The starting design is an antibody Fv modelled against the bacterial small ribosomal subunit protein bS16, with its CDR-H3 running alongside a target strand. All structures and binding effects here are model predictions, and experiments might show something different.

Target: MVKIRLKRMGKKRKPFYHVVVADARTARDGKIIDKVGTYDPMTTPSTINIDLEKVTTWIKNGAKPTETAKKLIDIAEKAGK

Starting design: VH: QVQLQESGPGLVKPSETLSLTCTVSGGSISSSVSIWGWIRQPPGKGLEWIGSIYYKGRTEYNPSLKSRVTISVDTSKNQFSLKMNSMTAADTAVYYCARIGRTVIIDAYPRTSPRFMYWGQGTLVTVSS VL: QSALTQPPSVSGAPGQRVAISCTGSSANIGAYNSVHWYQQLPRTAPKLLIYGSNERASGVPDRFSGSQSGTSASLVITGLQPEDEADYFCQSYDRSLDALVFGTGTKVTVL

Modelled complex:
């Protein structure tokens, strides 16, 4: 099963996230298949950056977004219309 | 995996209308985020965006060309097309079709950042008497 | 007259580092914080190389990297190889022109 989730990047006290596609069966290793966006909570307002082409293709092919990833994707889909 | 192929005449007379078709394979032209575009490149020169068409038929054109350009889609043939009226020698170029992908960026002001993900091989169109 | 300006050419020996600048304005690079780069080998179609200013397209070697600061962007090639000899174009959107715009192009020559 393939998931779309947030992977924390950046340094201590300066969180920055990649939105990634990863195989849930090997979640222990944290390896990623693809990067589809970023989320920067440290900007005012927060910065959401989503590659709609990649995300839509992965979901169509069976990838399941986590709750947090889904919220970011839904916001991007609304705004990109 | 998506592939694009331009087709149409290589020679057009001055003042006539150019008509090109792009055939898409390896994917549906009607997918919900699909944007398709035309770009041209005069020999030895740079790239110029002509226009784009959204899967629902909405179009965007380069304002410098808008008065004489029409882009359309034929979903039954998985094709999109370019018509350009009133061709002149200055319109001699290689014409490319492309799949356009976009990134949505949301901070204070939502915006999109389009990119040309997959390109056809290009077709030379010469405007000559 | 071009919204995005690049040097006409850059050169380097094999193994060297070359950098290609893309100079824009607040109407394009400064407004969108996103620049894309294309490689065009001789007599071929352009190919997406870098997108989102710093993301490599599928299959692009890690010796290619991109960055952006303010109204300008840069493409860097480290470990320059003969097959990197090509034209390189940056691309953004320009709000004042209401158009997708490409840079003027840079020919990379490998000595």
């Amino acid at each position: 099963m393939v998931k779309i989730r947030l992977k924390r990047m950046g340094k201590k006290r300066k969180p920055f996230y990649h939105v990634v596609v990863a195989d849930a069966r090997t979640a222990r290793d944290g390896k990623i298949i693809d990067k589809v966006g970023t989320y920067d909570p440290m900007t005012t307002p927060s910065t959401i950056n989503i590659d709609l082409e990649k995300v839509t293709t992965w979901i169509k092919n069976g990838a399941k977004p986590t709750e947090t990833a889904k919220k970011l994707i839904d916001i991007a889909e609304k705004a990109g219309k | 995996q998506v592939q694009l192929q331009e087709s149409g005449p290589g020679l057009v007379k001055p003042s006539e209308t150019l008509s090109l078709t792009c055939t898409v394979s390896g994917g549906s032209i009607s997918s919900s985020v699909s944007i398709w575009g035309w770009i041209r490149q005069p020999p030895g020169k740079g790239l110029e965006w002509i226009g784009s068409i959204y899967y629902k038929g909405r179009t965007e054109y380069n304002p410098s060309l808008k008065s004489r350009v029409t882009i359309s889609v034929d979903t039954s043939k998985n094709q999109f097309s370019l018509k350009m009226n009133s061709m002149t020698a200055a319109d001699t170029a290689v014409y490319y079709c492309a799949r356009i992908g976009r990134t949505v960026i949301i901070d204070a002001y939502p915006r999109t950042s389009p990119r040309f993900m997959y390109w056809g091989q290009g077709t030379l169109v010469t405007v000559s008497s | 007259q071009s919204a995005l300006t690049q040097p006409p050419s850059v050169s380097g020996a094999p193994g060297q580092r070359v950098a290609i600048s893309c100079t824009g304005s607040s109407a394009n690079i400064g407004a969108y914080n996103s620049v894309h780069w294309y490689q065009q080998l001789p007599r071929t179609a352009p190919k997406l190389l870098i997108y989102g200013s710093n993301e490599r397209a599928s299959g692009v070697p890690d010796r290619f990297s991109g960055s952006q600061s303010g109204t300008s962007a840069s493409l860097v090639i480290t470990g320059l190889q003969p097959e990197d000899e090509a034209d390189y174009f940056c691309q953004s959107y320009d709000r004042s022109l209401d158009a997708l715009v490409f840079g003027t192009g840079t020919k990379v020559t490998v000595l």

Binder residues are marked VH or VL and numbered sequentially along each chain; unmarked residues belong to the target. In CDR-H3, VH R102, VH V104 and VH I106 form backbone hydrogen bonds with L52, I50 and I48, respectively. Around this pairing, salt bridges join VH R99 to E53, VH R115 to D51 and VL E55 to K35.

The first design, VH R115E, is predicted to impair binding. Glutamate replaces the CDR-H3 arginine that pairs with D51, and no reliable pose emerges. A negative charge near D51 and E53 probably turns attraction into repulsion.

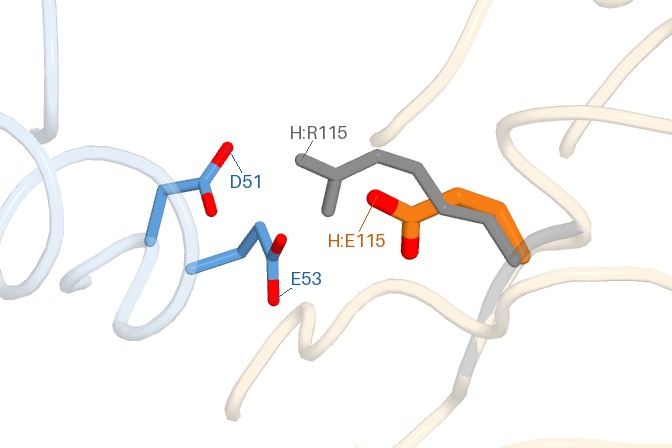
VH R115E is overlaid on the earlier pose near target D51 and E53, with the old side chain gray, the new one orange and target residues blue. Only one of the repeated predictions is pictured each time, with dashes for its possible hydrogen bonds; the discussion ignores those that don't recur across predictions.

Combining VH V33S with VH D107W gives a large predicted loss. Originally, VH V33 in CDR-H1 rests against T56, and VH D107 in CDR-H3 against T47. The variant cannot be placed with confidence. Serine may give up nonpolar contact, or tryptophan may be too bulky, but their effects are not separable.

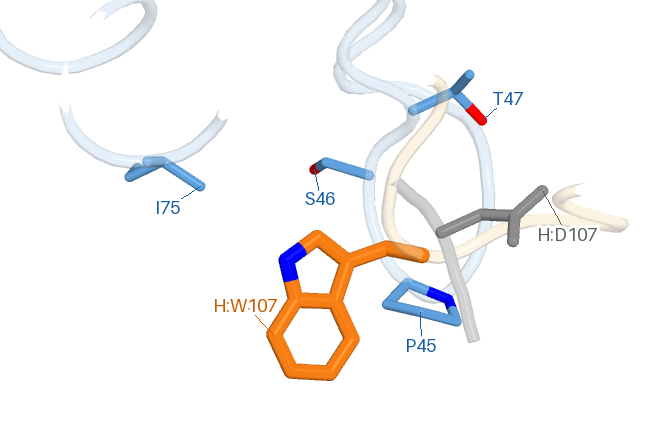
VH D107W is shown with target P45, S46, T47 and I75.

With VH T103V and VH R115L, the Fv is much less likely to bind, by the model. In the starting design, VH T103 lies against I50 and D51, and VH R115 pairs with D51. The new pose is uncertain, but removing a hydroxyl and a positive charge plausibly leaves that aspartate in unsuitably nonpolar surroundings.

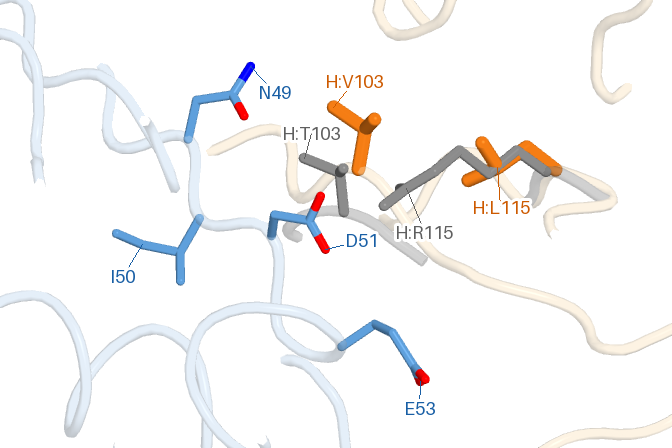
VH T103V and VH R115L are overlaid on the earlier pose beside target N49, I50, D51 and E53.

VH D107E alone is expected to make a much weaker binder. Aspartate sits against T47, whereas the glutamate variant has no dependable pose. The charge is unchanged, which suggests that even one extra methylene is hard to accommodate here.

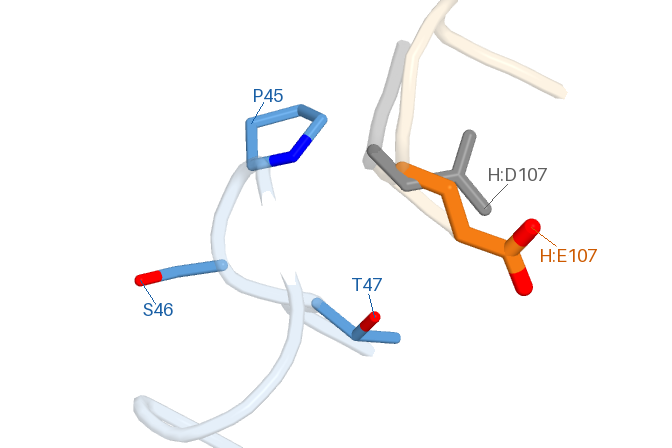
VH D107E appears beside target P45, S46 and T47.

The CDR-H3 pair VH I100L and VH I105Y brings a predicted loss. VH I100 has no consistent target contact beforehand, and VH I105 only grazes T47, I48 and N49. A ring might crowd the strand, or leucine might alter the loop, but without a reliable pose the cause stays open.

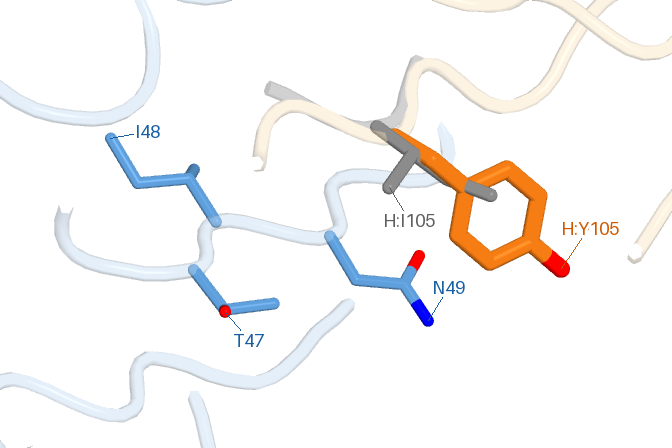
VH I105Y is drawn with target T47, I48 and N49.

VH P110I yields a large predicted gain and replaces the starting design as the best so far. Proline at this CDR-H3 position scarcely reaches A79 on a target helix, while isoleucine packs against it. VH I105 also settles against N49. The benefit could come from added packing or from releasing proline's constraint on the backbone.

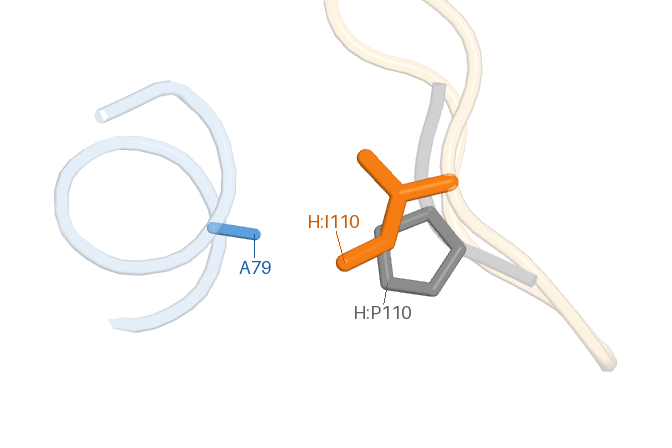
VH P110I is shown next to target A79.

On that background, VH I106L with VL Y51V is predicted to impair binding greatly. The pose shifts: the backbone hydrogen bond of VH 106 moves from I48 to S46, and its side chain leaves I75 and A79 for S46 and I48. The VL framework position loses its hydrogen bond to K54, which a valine side chain cannot make, and only brushes N49. VH A108 also leaves P45, although VH V33 gains contact with L52. Either substitution could drive this slippage.

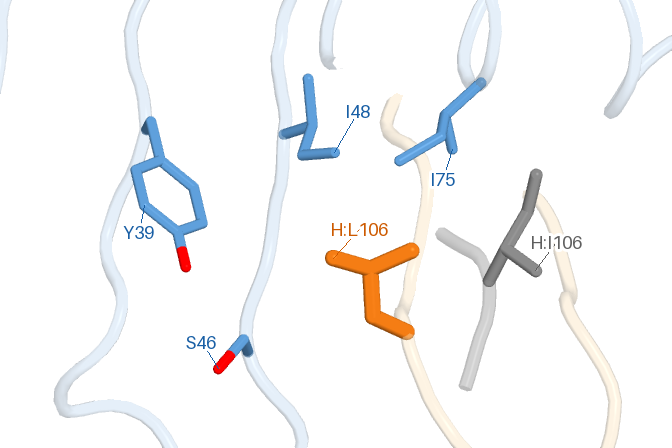
VH I106L is shown with target Y39, S46, I48 and I75, with the earlier binder overlaid on the new pose.

A design adding VH I106V and VL Y93H to VH P110I is predicted to improve binding, and both substitutions are carried forward. Valine keeps the backbone bond to I48 and the packing against I75. It gives up A79, while VH V104 gains contact with G80. Like isoleucine, valine is beta-branched, which may suit an extended backbone. VL 93 in CDR-L3 has no persistent target contact before or after, but an indirect contribution cannot be excluded.

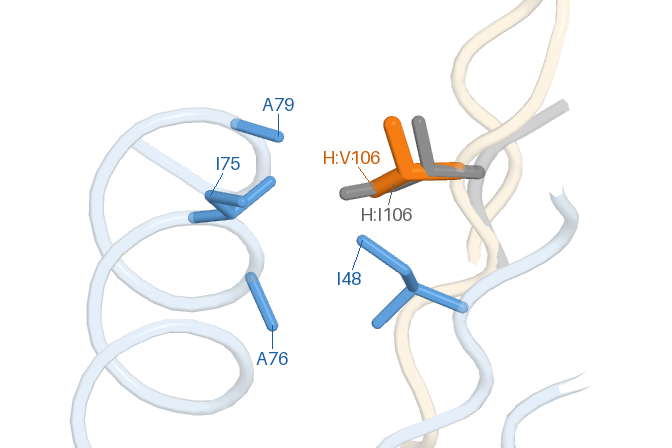
VH I106V appears with target I48, I75, A76 and A79.

VH I105Y together with VH R115Y produces a large predicted loss against the best design so far. VH 105 moves from N49 to P45 and T47, and VH 115 trades its D51 salt bridge for a glancing contact with N49. In the shifted pose, VH R99 pairs with D51, VH V33 moves from T56 to L52, and VH R102 loses its hydrogen bonds to L52 and G80. The original alignment apparently does not accommodate both tyrosines.

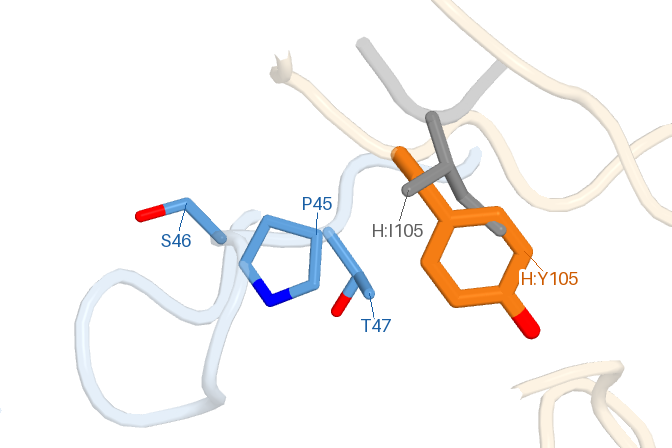
VH I105Y is drawn near target P45, S46 and T47, with the earlier binder overlaid on the new pose.

The design with VH D107Y and VH A108L is expected to be a far weaker binder. The original small residues lie against T47 and P45, respectively, and their replacements leave the pose unresolved. Crowding is a reasonable inference, consistent with the other enlargements of VH 107, though leucine may contribute too.

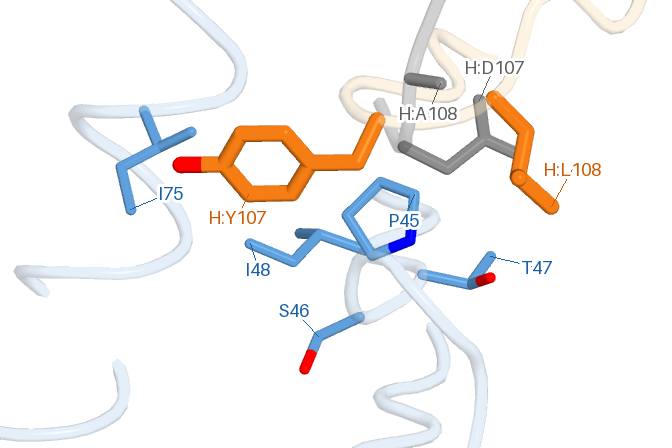
VH D107Y and VH A108L are shown with target P45, S46, T47, I48 and I75.

VH I110S leaves predicted binding about the same, so isoleucine stays. Serine makes only marginal contact with A79, where isoleucine packs. The earlier predicted gain at this position therefore seems to owe more to removing proline than to adding a hydrophobic contact.

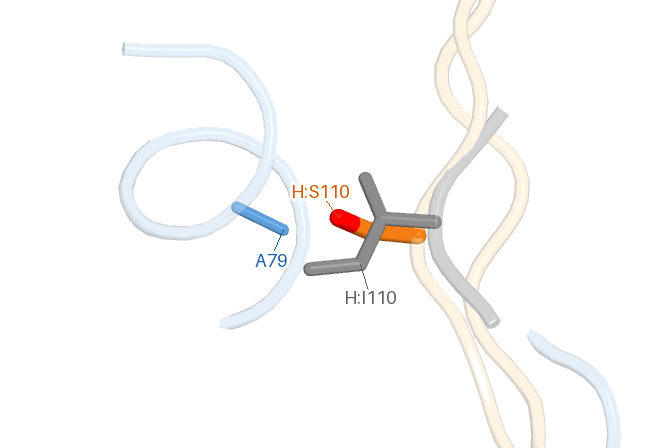
VH I110S appears next to target A79.

VH R99D plus VH R102H makes the Fv much less likely to bind, by the model. Aspartate loses the salt bridge to E53 and finds no stable partner. Histidine retains the backbone bond to L52 and packs against that residue, but loses the hydrogen bond and packing at G80. Charge reversal near an acidic patch is a plausible cause, although neither substitution is tested alone.

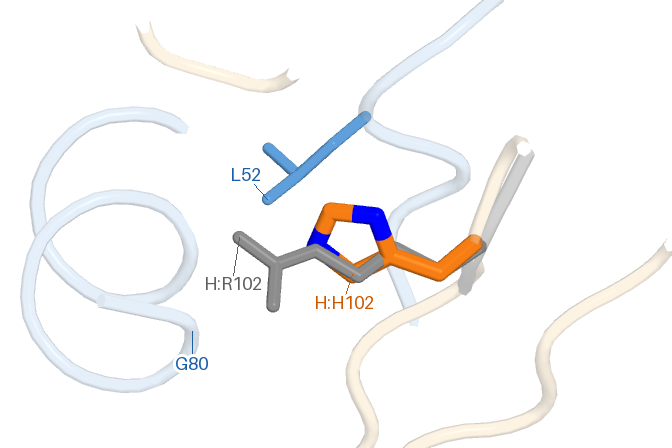
VH R102H is drawn with target L52 and G80.

Pairing VH S32I with VH I105V gives no appreciable predicted change, and neither is kept. VH 32 in CDR-H1 exchanges a faint contact with T56 for an equally faint one with E77. Valine lies against N49 as isoleucine does, while VH T103 loses its packing against I50. A smaller beta-branched residue appears acceptable at VH 105.

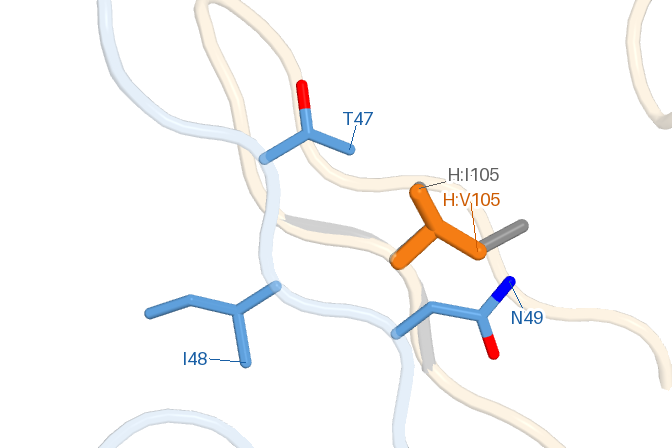
VH I105V is shown beside target T47, I48 and N49.

VH I105T with VH D107S brings a predicted gain and becomes the best design so far. Threonine replaces simple packing against N49 with a hydrogen bond. Serine stays against T47 and adds hydrogen bonds to it and to the backbone of P45. Small hydroxyl side chains seem to suit this polar face of the strand, though the credit belongs to the pair.

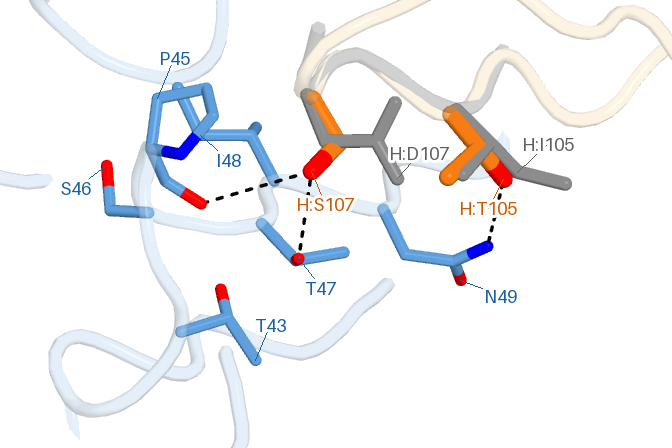
VH D107S and VH I105T appear with target T43, P45, S46, T47, I48 and N49.

Adding VH T103H is predicted to leave binding essentially unchanged, and threonine is retained. Histidine keeps the contacts with I50 and D51 and also reaches N49. Elsewhere, VH T105 gains packing against N49 and VL Y51 against K54, but VH S107 loses its hydrogen bond to P45 and VL E55 its salt bridge to K35. These changes may offset one another.

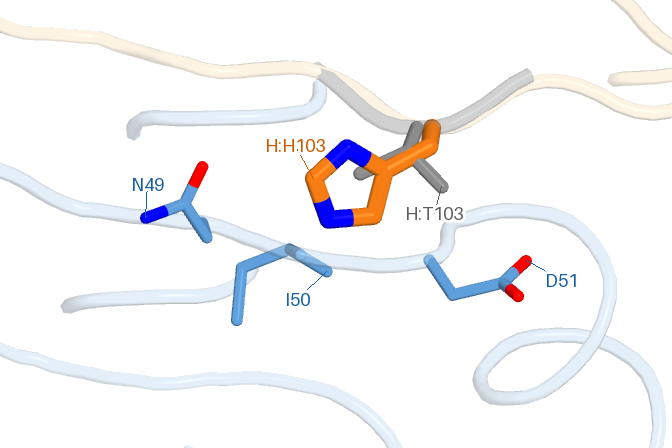
VH T103H is drawn with target N49, I50 and D51.

The best design overall carries VH I105T, VH I106V, VH D107S, VH P110I and VL Y93H. Its interface is modelled with confidence, and it is expected to be a much stronger binder than the starting design.

Final design: VH: QVQLQESGPGLVKPSETLSLTCTVSGGSISSSVSIWGWIRQPPGKGLEWIGSIYYKGRTEYNPSLKSRVTISVDTSKNQFSLKMNSMTAADTAVYYCARIGRTVTVSAYIRTSPRFMYWGQGTLVTVSS VL: QSALTQPPSVSGAPGQRVAISCTGSSANIGAYNSVHWYQQLPRTAPKLLIYGSNERASGVPDRFSGSQSGTSASLVITGLQPEDEADYFCQSHDRSLDALVFGTGTKVTVL

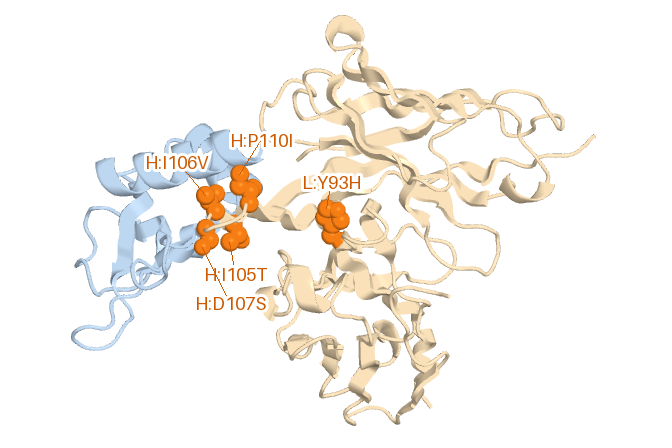
The final complex is shown with the target pale blue, the binder pale orange and the substituted side chains as orange spheres.

For this target, the predictions favor a CDR-H3 whose backbone pairs with L52, I50 and I48 through VH 102, VH 104 and VH 106, with beta-branched hydrophobic side chains at the latter two facing A76 and I75. They favor small hydroxyl residues together at VH 105 and VH 107, and either isoleucine or serine over proline at VH 110. The preferred designs also keep arginines at VH 99 and VH 115 opposite E53 and D51, along with VH R102 at G80 and VL Y51 at K54, although only VH 115 among these is tested alone. The predictions argue against negative charge facing the acidic patch, anything larger than aspartate at VH 107 and, on evidence from paired substitutions only, tyrosine at VH 105 or leucine at VH 106.